The target is the middle component of a three-component ABC system from Vibrionaceae.

Target sequence: MANAIEHLDNLHNNAYILSPLLESFFENTEQREKDILLSYLVLPLLLHKESSVKIKNSNIKSSIYTIFSSPSIIYGLNDRVYTFKGVTNKCLLLSSMEKSLSINSDMSVNFINKNMDNAFCNRDHLRAAAQLAKLFNSHDIVEIFRKLGVTNL

Starting minibinder sequence: SDEVDEGLDEDEEMVREFLFDFLSDPENSFVAELMLEIAFEEDGEVKRRFEAFREEMKGSGLSDHEVILEFLRKHIPPKTLLKLFQKALQ

Modelled complex:
């Protein structure tokens, strides 16, 4: 018998509710080889309130070096990547099966369509997903992971 | 630009770790099975190699799924794995 906290955690990890964040991210990503790897950074960064707010409020002067300069934002990020890995995998599978995203053989991701937008994701999170993609667009995959200190997927 | 070439081995390791972590999740195990089925259809020799590998792994203690993953890891070239993965998700 699950208590209320476990039920809230299960809802929080629901791939159906969270896949629109990945779709918004890839909609705004300039495609590059292996960019599927970036999907594992999306939920840990956007579902952490402090980082989500800072990402959402980023502007043309912002970069991964200015946004993620604060230790409080990157502290524990590896653990969050690990925690959200499973739900990210489910989101990728769901979006692929629903033809909202597709994955190429070079592991780049195509954005095709938004999943039917019944997202209970609020608009702030969707905007943060788009801004995160823009922050990443000027950087190589390895550069991003190294700056964020994420060493294990 | 030209510095990208030095990052390719790191990128390839990261993709390979992603792939096998994805496939090791029991909820995603059907994707590994689809990859194997596609590989059999594209090259009948892969099927012979898999059957020999499965026989070799009897008594190892590995589950059927773990045997599939080890086969994909050891006997399928890395770029072929990615193509199979892409096809399995189509």
């Amino acid at each position: 018998m699950a208590n209320a906290i476990e039920h809230l955690d299960n809802l929080h990890n629901n791939a159906y509710i969270l896949s629109p964040l990945l779709e918004s991210f890839f909609e705004n990503t300039e495609q590059r080889e292996k960019d599927i790897l970036l999907s594992y950074l999306v939920l840990p960064l956007l579902l952490h309130k402090e980082s989500s707010v800072k990402i959402k409020n980023s502007n043309i002067k912002s970069s991964i070096y200015t946004i993620f300069s604060s230790p409080s934002i990157i502290y524990g990020l590896n653990d969050r990547v690990y925690t959200f890995k499973g739900v990210t995998n489910k989101c990728l599978l769901l979006s692929s099966m629903e033809k909202s995203l597709s994955i190429n053989s070079d592991m780049s991701v195509n954005f095709i369509n938004k999943n039917m937008d019944n997202a209970f994701c609020n608009r702030d999170h969707l905007r943060a997903a788009a801004q995160l993609a823009k922050l990443f667009n000027s950087h190589d995959i390895v550069e991003i992971f190294r700056k964020l200190g994420v060493t294990n997927l | 630009s030209d510095e990208v070439d030095e990052g390719l081995d790191e990128d390839e390791e990261m993709v390979r770790e992603f792939l096998f972590d994805f496939l090791s999740d029991p909820e995603n195990s059907f994707v590994a099975e689809l990859m194997l089925e596609i590989a059999f259809e594209e090259d009948g020799e892969v099927k012979r190699r898999f059957e020999a590998f499965r026989e070799e792994m009897k008594g190892s203690g590995l589950s059927d799924h773990e045997v599939i993953l080890e086969f994909l890891r050891k006997h399928i070239p890395p770029k072929t794995l990615l193509k199979l993965f892409q096809k399995a998700l189509q």

All structures and binding outcomes here are computed, not measured in the lab.

## Leu82Ile

Binder Leu82, in helix 5, rests against target Met107. What does Leu82Ile do?

Prediction: The candidate is predicted to bind worse, so the starting design remains the parent sequence. No reliable pose emerges, but isoleucine's branching near the backbone may suit this helical position poorly.

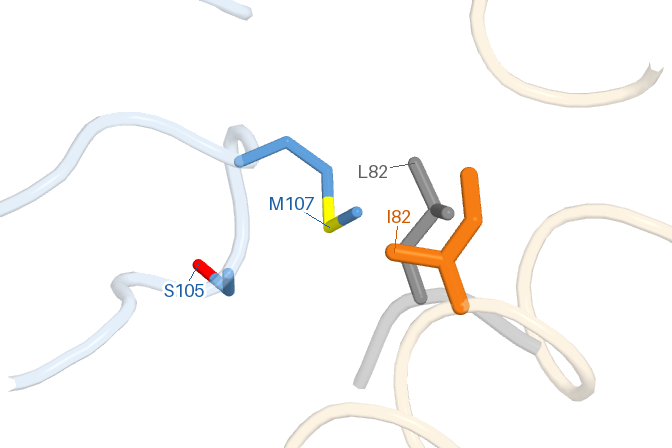
Leu82Ile near target Ser105 and Met107, with the old side chain gray, the new one orange and target residues blue. Throughout, dashed lines are the polar contacts of just the one model drawn; only those that persist from model to model count as bonds in the text.

## Asp21Asn

In helix 1, binder Asp21 forms a salt bridge with target Lys85. How does Asp21Asn fare?

Prediction: It is favored by the calculation and joins the parent sequence. Asn21 still touches target Lys85 and trades the salt bridge for a hydrogen bond to target Asn89. A neutral amide may be easier to bury here than a charge.

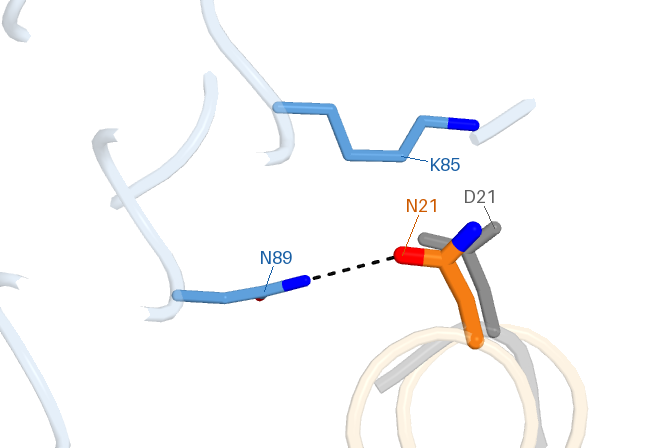
Asp21Asn beside target Lys85 and Asn89.

## Glu27Asn

Binder loop residue Glu27 lies against target Lys90 in a salt bridge. What follows from Glu27Asn?

Prediction: The change is computed to be unfavorable and is dropped. Asn27 only grazes target Lys90 and Leu93, so the lost charge pairing is the likely cost.

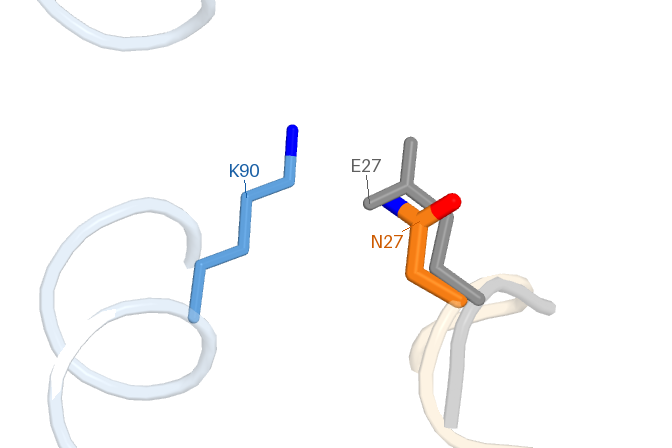
Glu27Asn beside target Lys90.

## Asp11Tyr + Phe22Ala

Binder Asp11 pairs with target Lys34 and touches Val142, while binder Phe22 contacts target Asn89 and Leu93. What about Asp11Tyr + Phe22Ala?

Prediction: The pair is strongly disfavored by the calculation and is discarded. There is no dependable pose to inspect. Losing the salt bridge, the aromatic packing or both could be responsible.

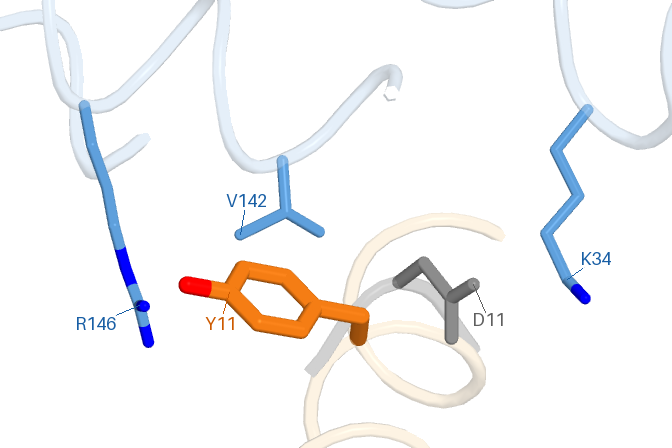
Asp11Tyr, overlaid on the parent's pose, with target Lys34, Val142 and Arg146.

## Phe30Trp

Binder Phe30, in helix 2, sits against target Leu93. What is the effect of Phe30Trp?

Prediction: Predicted binding is far worse, and Phe30 stays. The binder cannot be placed with confidence; perhaps the larger ring does not fit.

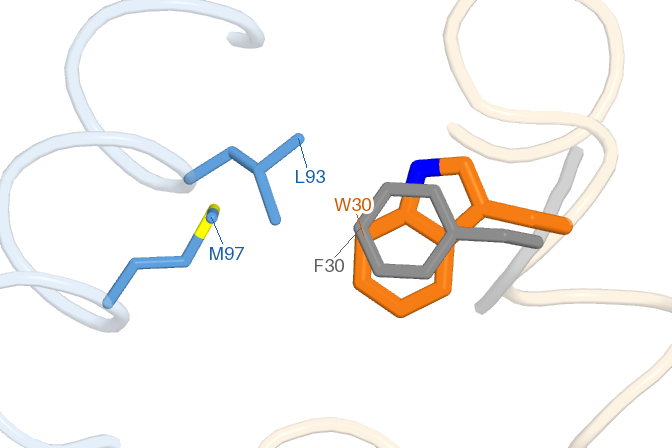
Phe30Trp near target Leu93 and Met97.

## Val15Leu + Asn21Asp

Binder Val15 contacts target Lys34 and Leu37, and binder Asn21 touches target Lys85 and hydrogen-bonds to Asn89. How does Val15Leu + Asn21Asp compare?

Prediction: This candidate is computed to be highly unfavorable and is set aside. Its pose is uncertain. Undoing the helpful change at position 21 probably contributes, and leucine's own effect is unknown.

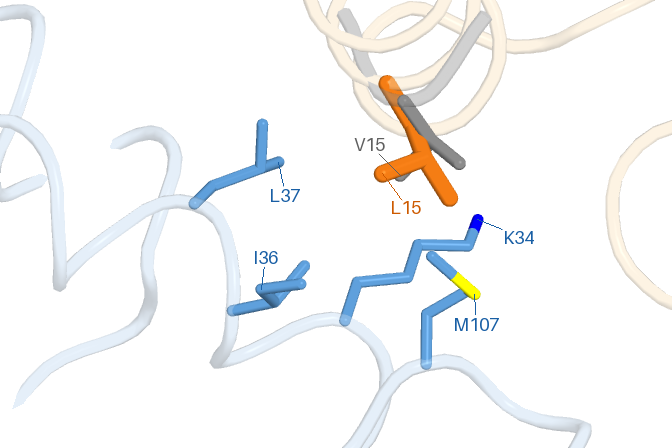
Val15Leu among target Lys34, Ile36, Leu37 and Met107.

## Phe30Glu

What happens when Phe30Glu replaces the binder ring that meets target Leu93 with an acid?

Prediction: The change is predicted to be very harmful and is not kept. No trustworthy pose results. Since tryptophan also fares badly, the site may need a hydrophobic group of about phenylalanine's size.

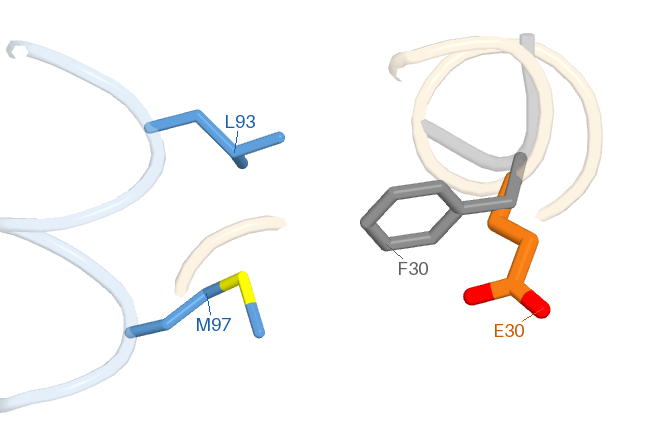
Phe30Glu near target Leu93 and Met97.

## Glu17Pro + Leu89Phe

Binder Glu17 brushes target Leu153, and binder Leu89 lightly touches target Leu93, Ser96, Lys99 and Ile103. What does Glu17Pro + Leu89Phe do?

Prediction: The calculation strongly disfavors it, leaving the parent sequence unchanged. No clear binding pose appears. Proline may disrupt helix 1, though crowding by phenylalanine is also possible.

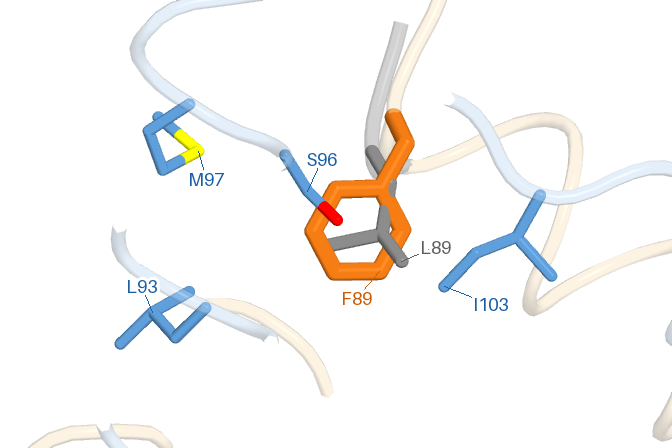
Leu89Phe with target Leu93, Ser96, Met97 and Ile103.

## Val15Thr + Phe22Trp

Binder Val15 lies against target Lys34 and Leu37, and binder Phe22 against target Asn89 and Leu93. How does Val15Thr + Phe22Trp fare?

Prediction: It is predicted to bind much worse and is dropped. With the pose unresolved, either a hydroxyl at a hydrophobic contact or an oversized ring could be the cause.

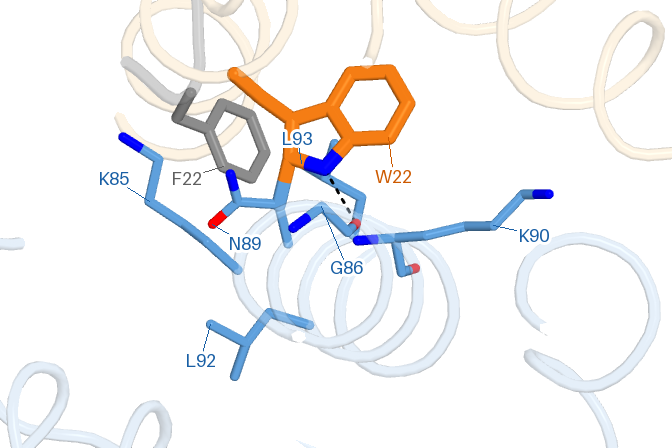
Phe22Trp with target Lys85, Gly86, Asn89, Lys90, Leu92 and Leu93.

## Glu17Asp + Phe85Leu

Binder Glu17 grazes target Leu153, while binder Phe85 nestles against target Ile103 and Met107. What comes of Glu17Asp + Phe85Leu?

Prediction: The pair is computed to be very unfavorable and goes no further. The modelled complex is unreliable. Leucine may cover the hydrophobic patch less fully, and aspartate may weaken helix 1.

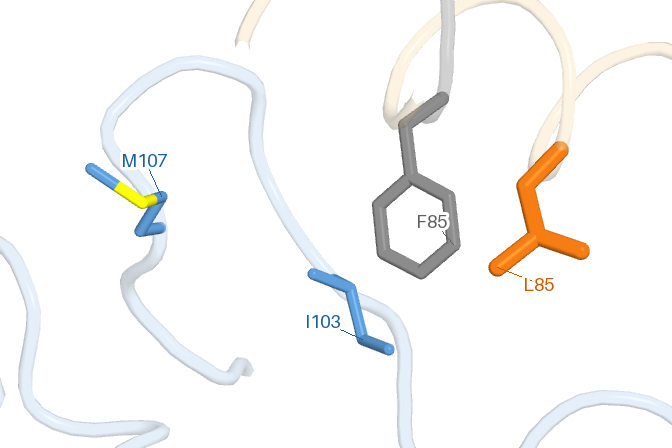
Phe85Leu beside target Ile103 and Met107.

## Asp11Glu + Glu12Asp

Binder Asp11 touches target Val142 and forms a salt bridge with target Lys34, which binder Glu12 hardly contacts. What does Asp11Glu + Glu12Asp do?

Prediction: Together the changes are predicted to be helpful, and both enter the parent sequence. Glu11 keeps the packing against target Lys34 and Val142, while Asp12 takes over the salt bridge. Net charge is unchanged, so better placement of the acids is a plausible reason.

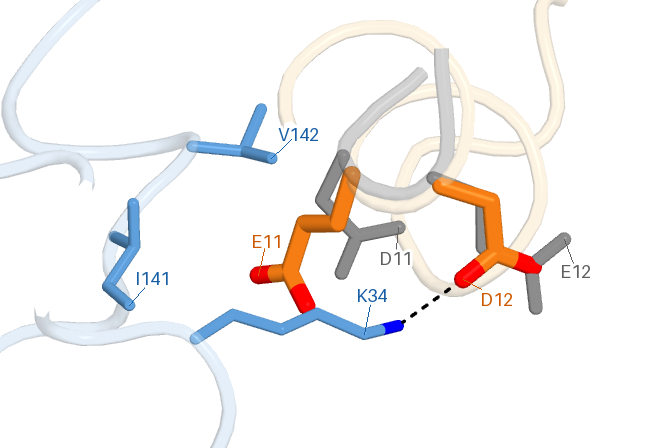
Asp11Glu + Glu12Asp with target Lys34, Ile141 and Val142.

## Asp12Ala + Asp25Tyr

Binder Asp12 and Asp25 form salt bridges with target Lys34 and Lys90, respectively. How does Asp12Ala + Asp25Tyr compare?

Prediction: Much worse binding is predicted, so both aspartates stay. No firm pose is found. Removing acidic partners from both lysines may explain it, as may tyrosine's bulk in the loop.

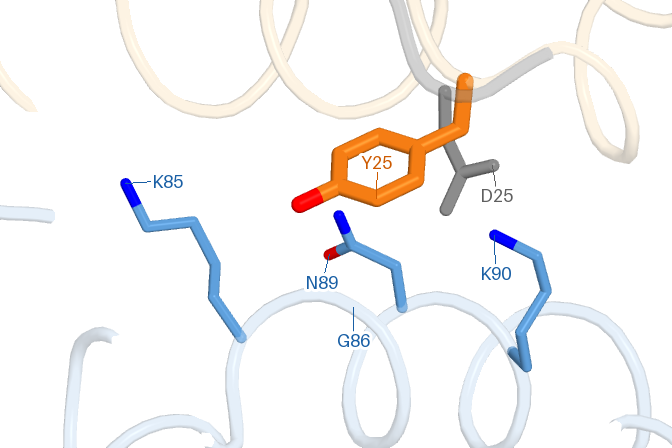
Asp25Tyr near target Lys85, Gly86, Asn89 and Lys90.

## Val15Lys + Phe22Asn

Binder Val15 meets target Lys34 and Leu37, and binder Phe22 meets target Asn89 and Leu93. What about Val15Lys + Phe22Asn?

Prediction: The candidate is heavily disfavored by the calculation and is discarded. Its contacts cannot be read reliably. Both changes replace hydrophobic side chains, and the new lysine might also repel target Lys34.

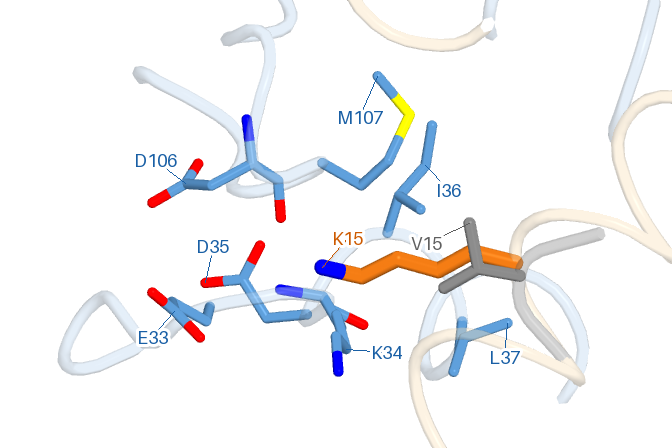
Val15Lys, overlaid on the parent's pose, with target residues including Lys34, Leu37 and Met107.

## Glu6Ala + Glu27Asp

Binder Glu6 has no lasting target contact, whereas binder Glu27 pairs with target Lys90. What is the effect of Glu6Ala + Glu27Asp?

Prediction: The pair is predicted to be harmless, but brings no clear gain and is not kept. Asp27 preserves the packing and salt bridge with target Lys90. Set beside Glu27Asn, this suggests that charge matters more here than length.

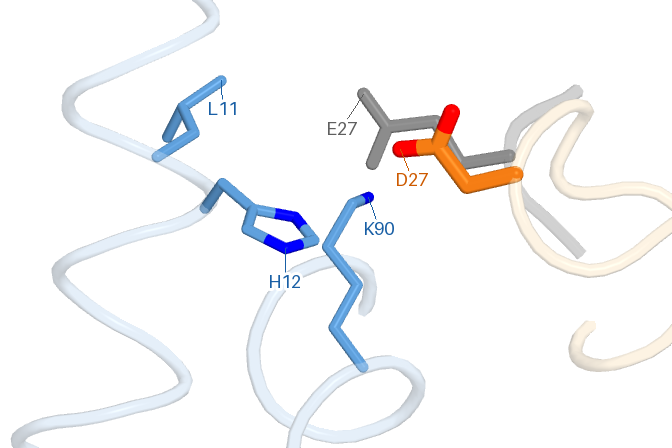
Glu27Asp with target Leu11, His12 and Lys90.

## Glu6Leu

Binder Glu6 sits in a loop without a steady partner on the target. What does Glu6Leu do?

Prediction: The change is computed to be about neutral, and the parent sequence stands. Leu6 finds no steady partner either. Binder Glu10 loses its packing against target Val142, apparently at little cost.

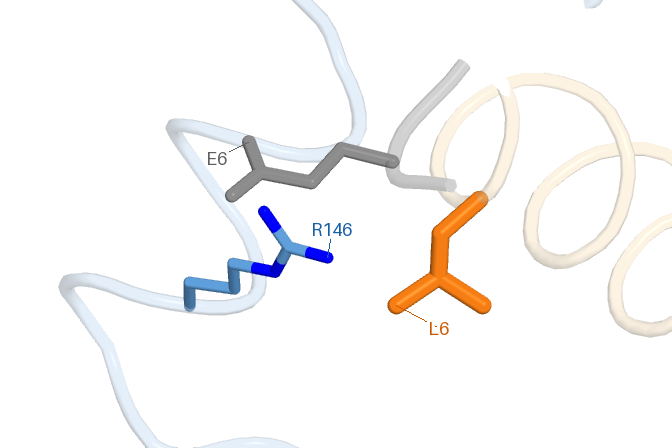
Glu6Leu shown with target Arg146.

## Asn28Thr

Binder loop residue Asn28 only skims target Asn89 and Leu93. How does Asn28Thr fare?

Prediction: The candidate is predicted to bind better and becomes the parent sequence. Thr28 settles against both residues, and binder Asp25 gains a hydrogen bond to target Asn89. Threonine's methyl group probably suits the leucine surface and may help seat the loop.

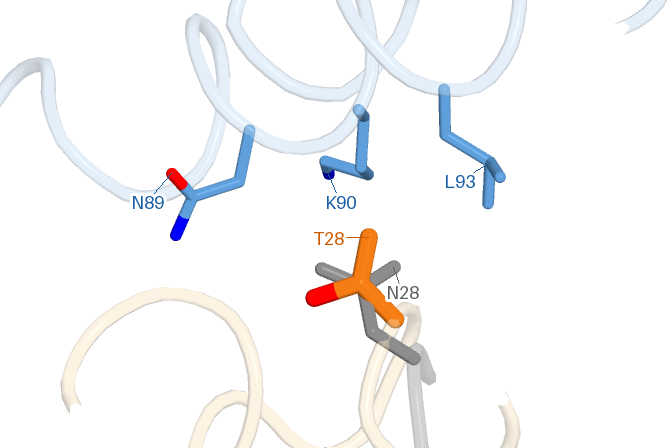
Asn28Thr with target Asn89, Lys90 and Leu93.

## Pro78Leu + Leu82Gln

In binder helix 5, Pro78 makes no consistent target contact and Leu82 rests on target Met107. What follows from Pro78Leu + Leu82Gln?

Prediction: The calculation favors the pair, and both are kept. Gln82 retains the contact with target Met107 and adds a hydrogen bond to the backbone of target Ser105. Binder Leu19 now also reaches target Met107, while Leu78 has no steady contact. The hydrogen bond may help, but replacing proline could also adjust the helix, so neither change gets sole credit.

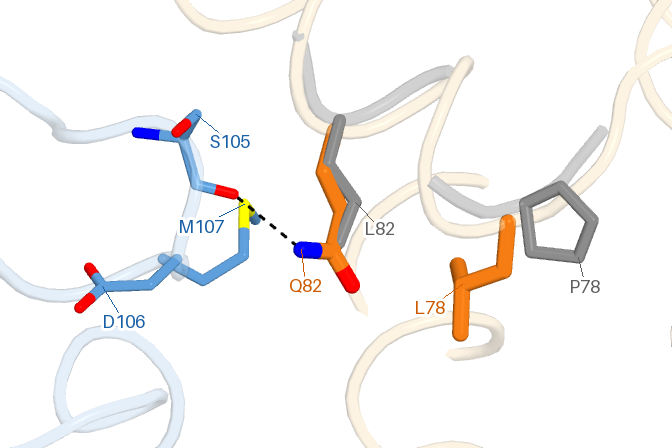
Pro78Leu + Leu82Gln with target Ser105, Asp106 and Met107.

## The best design

The best candidate carries Asp11Glu + Glu12Asp + Asp21Asn + Asn28Thr + Pro78Leu + Leu82Gln. It is predicted to bind far better than the start, with a confidently modelled interface.

Final sequence: SDEVDEGLDEEDEMVREFLFNFLSDPETSFVAELMLEIAFEEDGEVKRRFEAFREEMKGSGLSDHEVILEFLRKHIPLKTLQKLFQKALQ

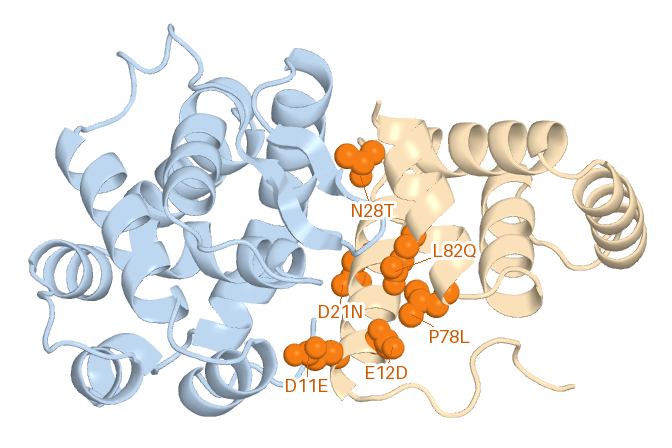
The whole final complex, with the target pale blue, the binder pale orange and side chains that differ from the start as orange spheres.

## What this target wants

The predictions favor a hydrophobic center. Binder Met14, Val15, Phe18 and Leu19 cover a target surface that includes Ile36, Leu37, Tyr40, Met107 and Phe145. Binder Phe22 meets target Asn89, binder Phe30 meets target Leu93, and binder Phe85 lies on target Ile103 and Met107.

Around that center, they favor acids facing basic residues: binder Glu10 with target Arg146, binder Glu11 and Asp12 with target Lys34, and either acid at binder position 27 with target Lys90. Binder position 21 does better with neutral asparagine, which in the final model touches target Tyr40 and hydrogen-bonds to the backbone of target Leu153. Polar side chains that also pack suit the binder too, as with Thr28 and, in the company of Leu78, Gln82.

The predictions argue against isoleucine at binder position 82, asparagine at 27, and tryptophan or glutamate at 30. Every candidate that alters binder Val15, Glu17, Phe22, Asp25, Phe85 or Leu89, or removes the acid at 11 or 12, is predicted to bind far worse. Those changes all come in pairs, so they call for caution without showing which residue is essential.